# Reading the interface between a minibinder and a (2Fe-2S)-binding protein

The starting design was a 93-residue minibinder that laid two helices against a short helix and neighbouring loops of its target, a (2Fe-2S)-binding protein. All structures and effects on binding described here were inferred by computation, not observed in experiments.

Target sequence: MGNFIKAGKSVEFQDGAMKKVPVKGREILVARVEGNYYAADNRCPHMGGDLSLGKLEGTIVTCPRHSSRFDLKDGKLIRWMKGSGLFYTVGKVLKSPRPLPVCNVKVEGDDVLVEI

Starting binder sequence: GYYEEYESPPVRIEVELGEFDGRPVVNGLLYVPLKNGRTLAIKSRLPKNASQKEIDALALRVVLKLIRAGVEREVLAEAFNQFMTMVERALEQ

Predicted complex (target, then binder):
């Protein structure tokens, strides 16, 4: 069972935006979308790209390194990597597609808490 | 011109837009130090308008060179994916 740890105050998170937050020594990506909070590992499961430096469109995050895309609601893989032809095929063999690990989030008063 | 560099030990990559025989090309250079003390160096040149066949041939050559050199799987995946991503990014410039 994980524990809920404060990631920050609600005013620190802007709607439609995301940022990297240190939580008990881990890098956690926290996003606010239409008033809801989502949290995930900040490091892309593909090759460790910094997801906080990518794009957020709705709840879909795009990694800046290889354009992997994940849905922050549940970590579902949308696109493993951008690549053409044999590069894409070999790339998937060398590093198998996997979802983005996500964390439960709750709000208590003004505190945004992440379960880790 | 366009130039991109990546270094995360043991992998080092340089990719640039250059010119060969008056035509734009993408030059790539991938370095991976090996356990025997030598360094694997892979050089590439693709025309800026490279066909998918030419890109595929490069991808195959790179992965095979990494395999034949005995590069550890995790490093091989990083080197291959990062190098090919940087090459394709440069081709899109």
């Amino acid at each position: 069972m994980g524990n809920f740890i404060k990631a920050g105050k609600s005013v620190e998170f802007q709607d439609g935006a995301m940022k990297k937050v240190p939580v008990k020594g881990r890098e956690i990506l926290v996003a606010r979308v239409e008033g809801n909070y989502y949290a995930a590992d900040n490091r892309c499961p593909h090759m460790g790209g910094d997801l906080s430096l990518g794009k957020l469109e709705g709840t879909i995050v795009t990694c800046p390194r290889h354009s992997s895309r994940f849905d922050l609601k549940d970590g579902k893989l949308i696109r493993w990597m951008k690549g053409s032809g044999l590069f894409y095929t070999v790339g998937k063999v060398l590093k198998s597609p996997r979802p983005l690990p996500v964390c439960n989030v709750k709000v208590e008063g003004d505190d945004v808490l992440v379960e880790i | 011109g366009y130039y991109e560099e990546y270094e995360s030990p043991p992998v080092r990559i340089e990719v640039e837009l250059g010119e060969f025989d008056g035509r734009p090309v993408v030059n790539g250079l991938l370095y991976v130090p090996l356990k025997n003390g030598r360094t694997l160096a892979i050089k590439s040149r693709l025309p800026k308008n490279a066909s998918q066949k030419e890109i595929d041939a490069l991808a195959l050559r790179v992965v095979l060179k990494l395999i034949r050199a005995g590069v550890e799987r995790e490093v091989l995946a990083e080197a291959f994916n990062q190098f090919m991503t940087m090459v394709e990014r440069a081709l899109e410039q």

The binder's second helix supplied most of the interface, with Phe80 resting against the target's Phe87, Val90 and Leu94. Further along, it met the target's Met47, Arg65, His66, Lys82 and Ser84. The first helix covered the target's Leu86, and the binder's Tyr6 reached from a strand to the target's Arg65. Each mutant was built on and compared with the baseline, the best design so far.

## 1. Asn81 to Ile

Changing Asn81 to Ile in the binder's second helix gave a mutant predicted to bind more tightly. Asparagine had touched only the target's Met47, whereas isoleucine also reached His66, Phe87 and Gly91. The binder's Glu78 settled against that methionine too. A branched hydrocarbon probably suited this largely nonpolar recess better than an amide. This became the baseline.

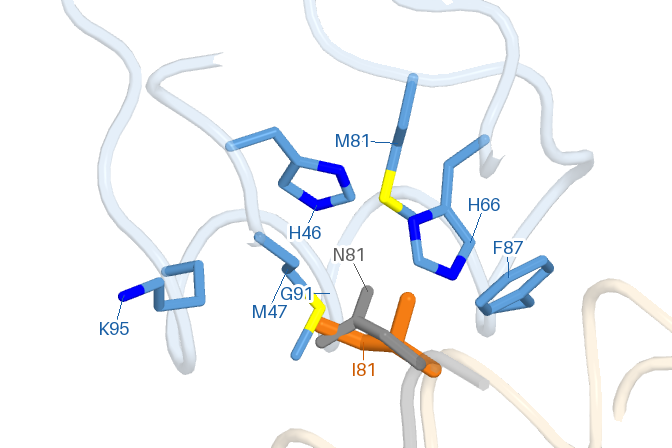
Asn81 to Ile, with the old side chain gray, the new one orange, and target residues including Met47, His66, Phe87 and Gly91 blue. Only one of the repeated predictions is pictured each time, with dashes for its possible hydrogen bonds; some don't hold up in repeat predictions, and the text doesn't count them.

## 2. Gln82 to Asp, Met86 to Leu

With Gln82 to Asp and Met86 to Leu, both in the second helix, predicted binding tightened. Aspartate kept glutamine's hydrogen bond to the target's His66 and added a salt bridge to Arg65. Elsewhere, the binder's Glu74 paired with target Lys95, and its Arg89 bonded to the backbone of target Pro64. Position 86 stayed off the target, so the new charge seemed the likelier cause, though it was not isolated. Both changes were carried forward.

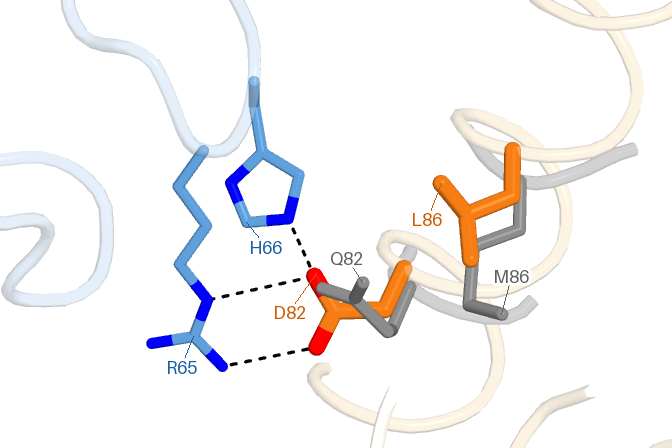
Gln82 to Asp and Met86 to Leu, with the target's Arg65 and His66.

## 3. Arg73 to Ala, Glu78 to Lys, Glu88 to Asp

The mutant combining Arg73 to Ala, Glu78 to Lys and Glu88 to Asp along the second helix was predicted to bind more weakly, and was dropped. Alanine lost a hydrogen bond to the target's Val93 backbone, and lysine replaced a salt bridge to target Arg65 with neighbouring positive charges. The shorter aspartate let go of the target's Gly83, Ser84 and Phe87. Any of these could have contributed.

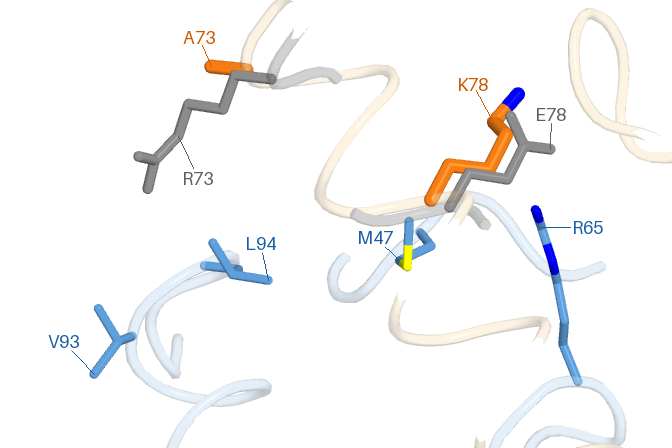
Glu78 to Lys and Arg73 to Ala, with the target's Met47, Arg65, Val93 and Leu94.

## 4. Thr39 to Ile, Gly70 to Arg

Thr39 to Ile in a binder strand and Gly70 to Arg in a loop left predicted binding about the same. Neither position engaged the target before or after, and the baseline stood.

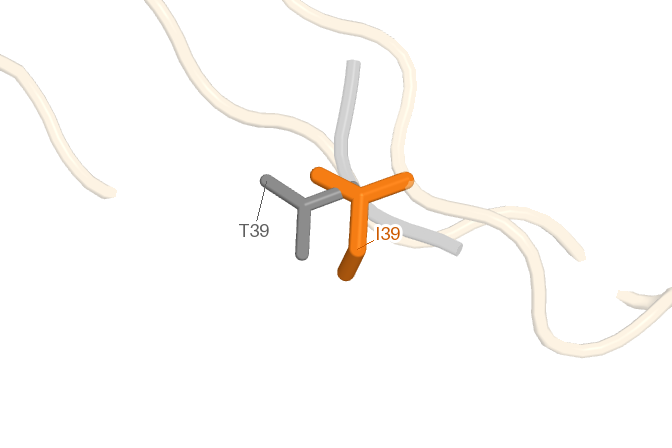
Thr39 to Ile, with no target residue near enough to draw.

## 5. Lys65 to Glu

Changing the binder's Lys65 to Glu, in the first helix, made no appreciable difference to predicted binding. Neither side chain had a lasting partner on the target, which may explain why reversing the charge mattered so little. The change was not kept.

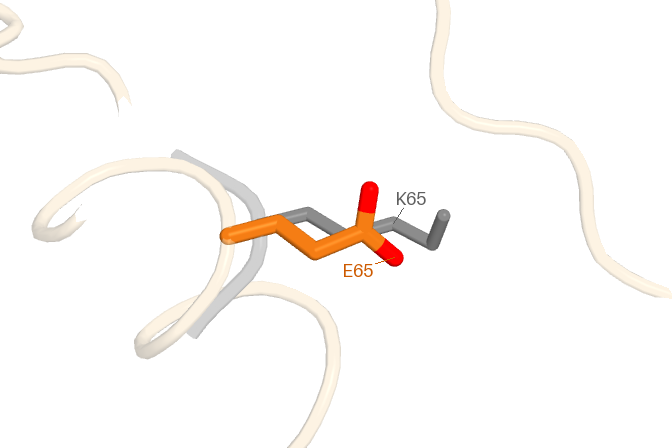
The binder's Lys65 to Glu, with no target residue within drawing range.

## 6. Tyr6 to Glu, Met84 to Leu

A mutant carrying Tyr6 to Glu and Met84 to Leu was predicted to bind about as tightly as the baseline, which stayed. Glutamate gave up tyrosine's hydrogen bond to the target's Arg65 and formed no salt bridge despite its complementary charge. Leucine, on the second helix, took over methionine's contact with target Phe87, apparently an adequate nonpolar substitute.

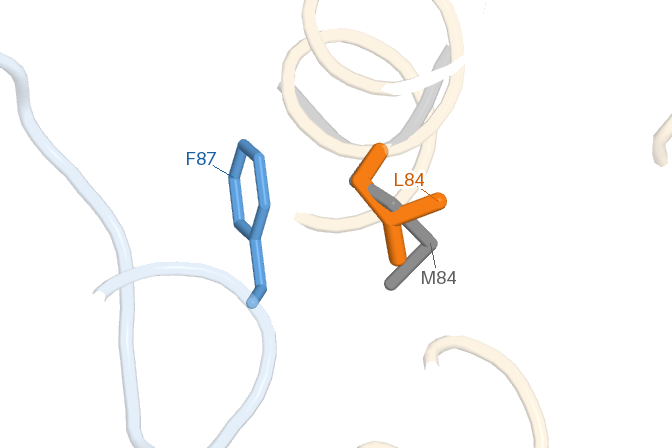
Met84 to Leu, beside the target's Phe87.

## 7. Phe80 to Met, Arg89 to Trp

Together, Phe80 to Met and Arg89 to Trp weakened predicted binding. Methionine still met the target's Val90 and Leu94 but lost the aromatic contact with Phe87. Near the end of the second helix, tryptophan did not replace arginine's hydrogen bonds to the backbone of target Pro64 and Arg65. Either loss could have mattered, and neither change was retained.

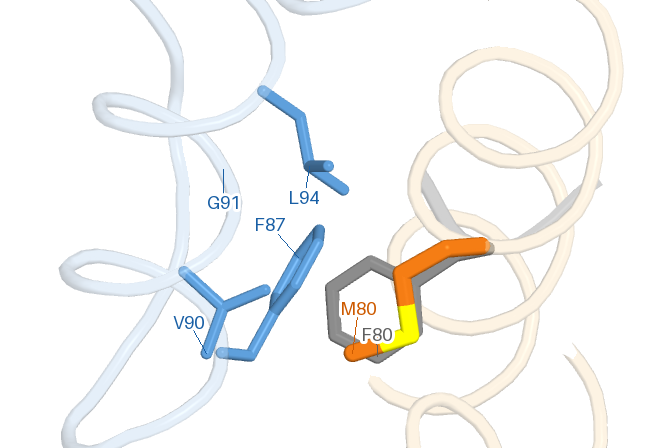
Phe80 to Met, with the target's Phe87, Val90, Gly91 and Leu94.

## 8. Pro10 to Tyr, Pro33 to Arg, Ala41 to Ile

With Pro10 to Tyr in a loop, and Pro33 to Arg and Ala41 to Ile in strands, the binder was predicted to bind more tightly. None of these positions held the target before or after. The binder's Tyr6 gained packing against target Arg65 while its Glu78 left target Met47, which hardly explained the result. Removing a strand proline and adding isoleucine might have steadied the sheet. All three changes entered the baseline.

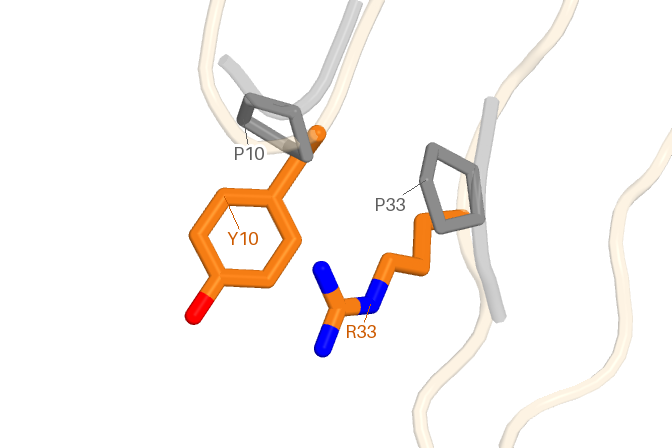
Pro10 to Tyr and Pro33 to Arg, with no target residue close enough to show.

## 9. Tyr6 to Glu, Phe80 to Leu, Arg89 to Glu

Combining Tyr6 to Glu, Phe80 to Leu and Arg89 to Glu produced a mutant predicted to bind far more weakly. Leucine held only the target's Val90, losing Phe87 and Leu94, and neither glutamate engaged the target loop around Arg65. Since Tyr6 to Glu had been tolerated in mutant 6, suspicion fell on the other two changes. The baseline was kept.

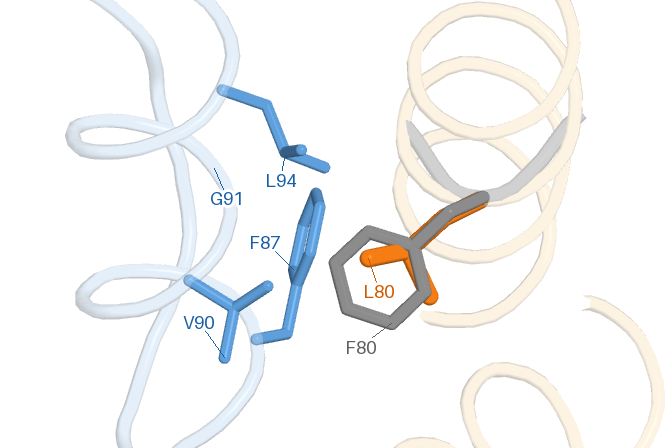
Phe80 to Leu, with the target's Phe87, Val90, Gly91 and Leu94.

## 10. Met84 to Tyr

On its own, Met84 to Tyr weakened predicted binding and was discarded. Tyrosine kept contact with the target's Phe87, reached Gly83 and bonded to the Ser84 backbone. However, the binder's Glu88 lost those same loop contacts, and its Ile81 came away from target Phe87. The bulky ring seemed to gain its contacts by displacing its neighbours.

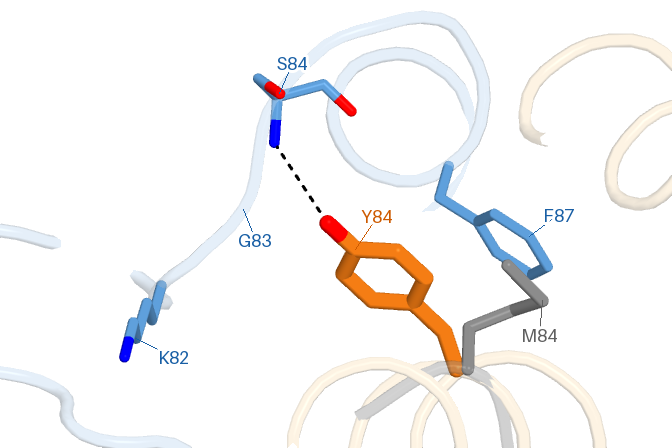
Met84 to Tyr, with the target's Lys82, Gly83, Ser84 and Phe87.

## 11. Phe80 to Tyr, Arg89 to Thr

The mutant with Phe80 to Tyr and Arg89 to Thr was predicted to bind more weakly. Tyrosine preserved the ring's packing and added a hydrogen bond to the target's Leu86 backbone. Threonine only grazed target Lys82, abandoning the backbone of Pro64 and Arg65, and the binder's Glu88 lost its hold on target Ser84. Those losses, or the cost of burying a hydroxyl, may have outweighed the new bond. The baseline stood.

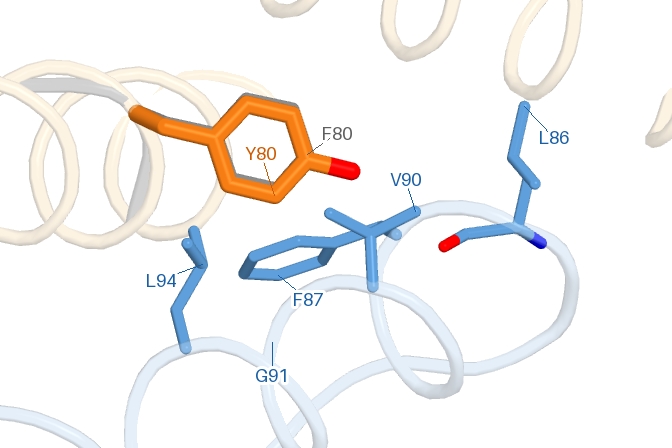
Phe80 to Tyr, with target residues including Leu86, Phe87, Val90 and Leu94.

## 12. Asp56 to Val, Thr85 to Tyr, Glu88 to Tyr

After Asp56 to Val, Thr85 to Tyr and Glu88 to Tyr, predicted binding was much weaker. Valine, on the first helix, still touched the target's Leu86 but could not take over aspartate's hydrogen bond to its backbone. Tyr85 extended beyond target His66 to Arg65 and Ser67, while Tyr88 kept the side chains of target Ser84 and Phe87 but lost the loop backbone. Lost backbone bonds and crowding were both plausible causes, and the mutant was set aside.

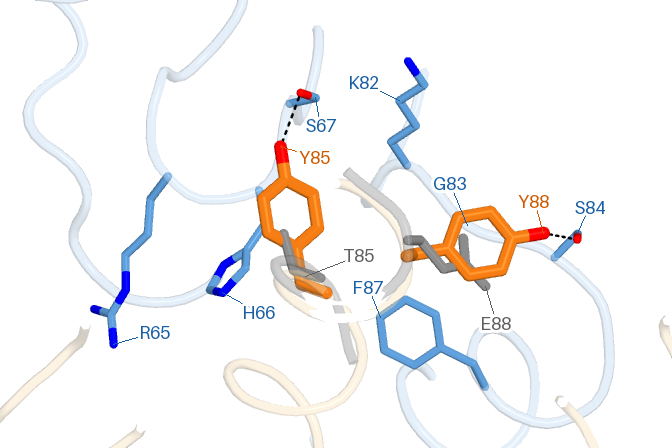
Thr85 to Tyr and Glu88 to Tyr, with target residues including Arg65, His66, Ser67, Ser84 and Phe87.

## 13. Asp56 to Gln, Arg73 to Leu, Phe80 to Met

A binder bearing Asp56 to Gln, Arg73 to Leu and Phe80 to Met was predicted to bind far more weakly, and went no further. Glutamine and leucine forfeited hydrogen bonds to the backbone of target Leu86 and Val93, respectively. Leucine found the target's Leu94, but the binder's Met80 and Leu76 lost it. The grip appeared to loosen at both ends of the target helix.

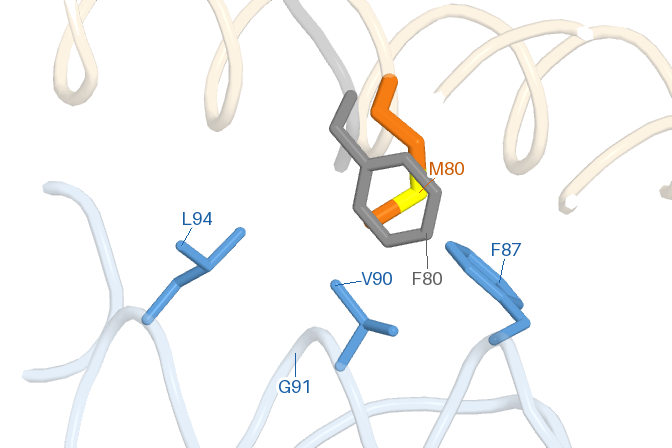
Phe80 to Met, with the target's Phe87, Val90, Gly91 and Leu94.

## 14. Ala59 to Glu, Ile81 to Val

Pairing Ala59 to Glu with Ile81 to Val sharply weakened predicted binding. The smaller valine no longer reached the target's Gly91. Glutamate kept alanine's contact with target Phe87 and bonded to its backbone, but its first-helix neighbours Gln52 and Asp56 lost their bonds to target Ser84 and Leu86. Competition between nearby acids or an underfilled recess could have been responsible. Neither change was kept.

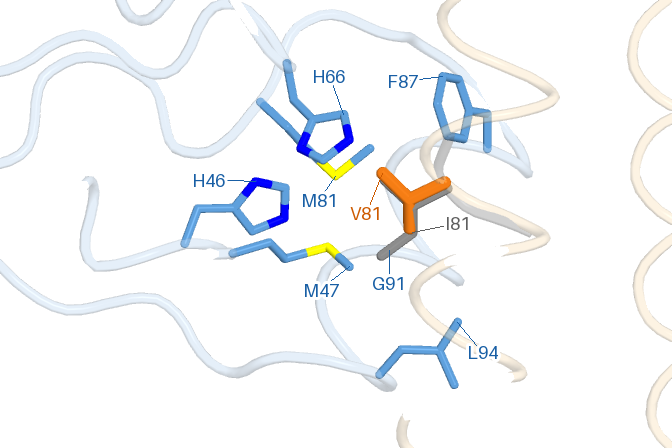
Ile81 to Val, with target residues including Met47, His66, Phe87 and Gly91.

## 15. Glu88 to Arg

Glu88 to Arg alone left predicted binding essentially unchanged. Glutamate's contacts with the target's Gly83, Ser84 and Phe87 disappeared, and arginine lay against the similarly charged target Lys82. The contacts did not explain this tolerance, which suggested that Glu88 contributed less than it appeared to. The baseline remained.

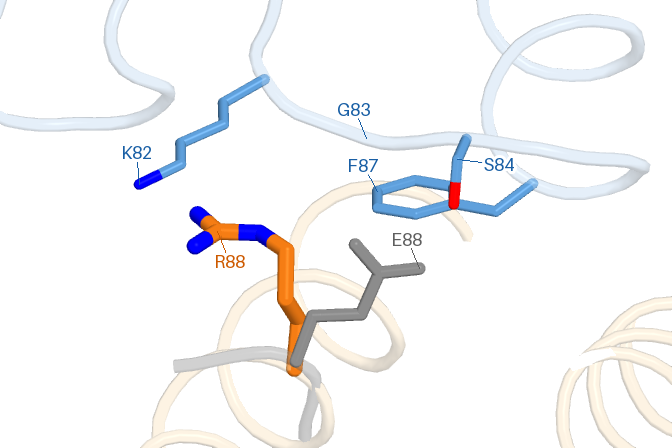
Glu88 to Arg, with the target's Lys82, Gly83, Ser84 and Phe87.

## 16. Tyr6 to Phe, Asp82 to Arg

With Tyr6 to Phe and Asp82 to Arg, the mutant was predicted to bind much more weakly, and was rejected. Phenylalanine, lacking the hydroxyl, released the target's Arg65. Arginine put a positive charge beside that residue in place of a salt bridge and lost the bond to target His66. Given mutant 6, the charge reversal was the likelier cause.

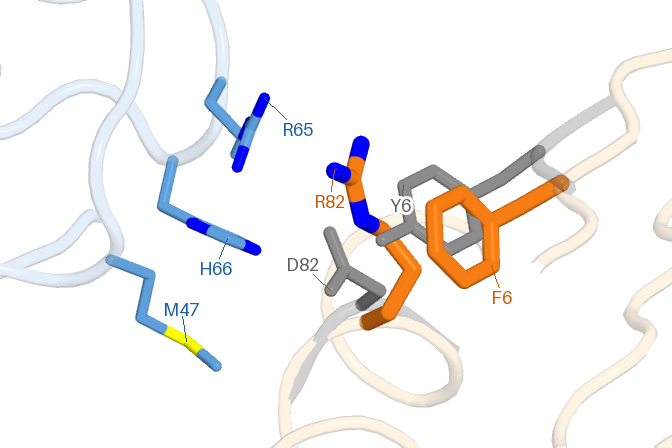
Asp82 to Arg and Tyr6 to Phe, with the target's Met47, Arg65 and His66.

## 17. Asp56 to Glu, Val63 to Ile, Arg73 to Met

Asp56 to Glu, Val63 to Ile and Arg73 to Met together gave weaker predicted binding. On the first helix, glutamate preserved the contacts with target Leu86, and isoleucine sat against target Val90, which valine had only brushed. Methionine lost arginine's bond to the target's Val93 backbone, the most visible cost, though not an isolated one. The baseline stayed.

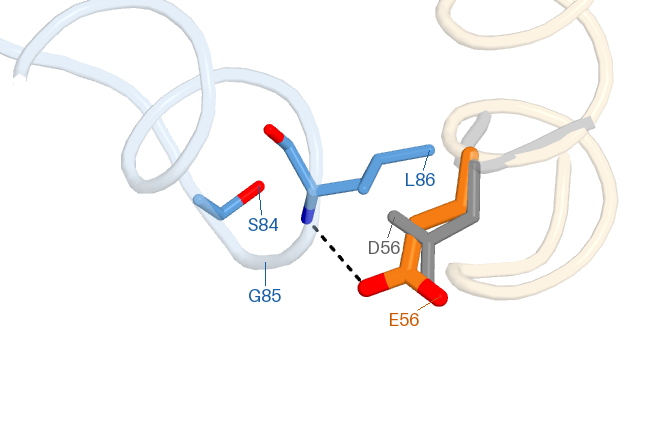
Asp56 to Glu, with the target's Ser84, Gly85 and Leu86.

## 18. Met84 to Ile, Glu88 to Asn

The mutant carrying Met84 to Ile and Glu88 to Asn was predicted to bind much like the baseline, and was not adopted. Isoleucine maintained the contact with target Phe87, while asparagine merely skimmed that ring and lost target Gly83 and Ser84. Again, the hydrogen bonds from position 88 looked dispensable.

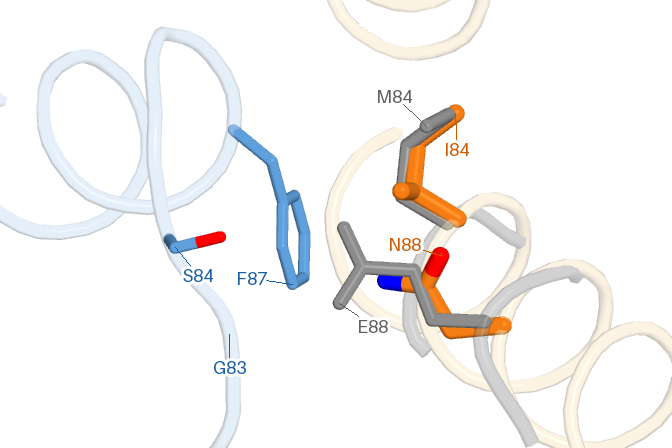
Glu88 to Asn and Met84 to Ile, with the target's Gly83, Ser84 and Phe87.

## The final design and what the target wants

The best design was mutant 8, predicted to bind far more tightly than the start, with a confidently modelled interface. It carried Pro10 to Tyr, Pro33 to Arg, Ala41 to Ile, Asn81 to Ile, Gln82 to Asp and Met86 to Leu.

Final binder sequence: GYYEEYESPYVRIEVELGEFDGRPVVNGLLYVRLKNGRTLIIKSRLPKNASQKEIDALALRVVLKLIRAGVEREVLAEAFIDFMTLVERALEQ

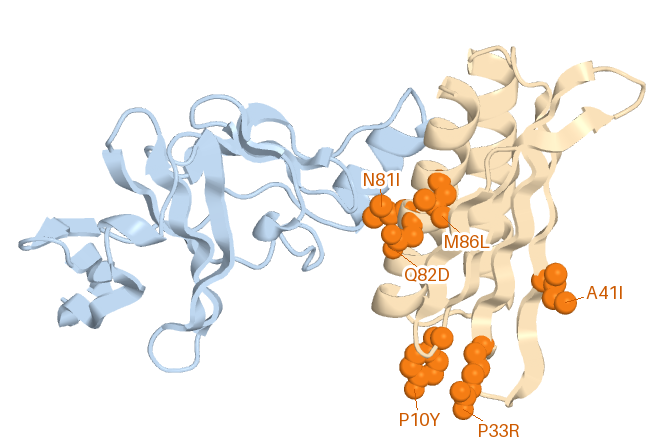
The final complex, with the target pale blue, the binder pale orange, and side chains that differ from the start as orange spheres.

The predictions favored a closely fitted nonpolar centre against the target's Met47, Phe87, Val90 and Leu94. The binder's Ile81 was the only gain traced to a single change. Phe80 appeared important, although it was never replaced alone, and binder position 84 accepted methionine, leucine or isoleucine.

Around that centre, the predictions favored an acid at binder position 82, facing the target's Arg65 and His66. They also favored keeping the binder's Asp56, Arg73 and Arg89, whose side chains bonded to the target's backbone, though all this evidence came from combined changes. Binder positions 6 and 88 were more forgiving, and changes away from the interface could help as a group.

By these predictions, a binder should avoid tyrosine at position 84, and probably also positive charge at 78 or 82, smaller side chains at 80 or 81, and new contacts bought by giving up the hydrogen bonds from 56, 73 or 89.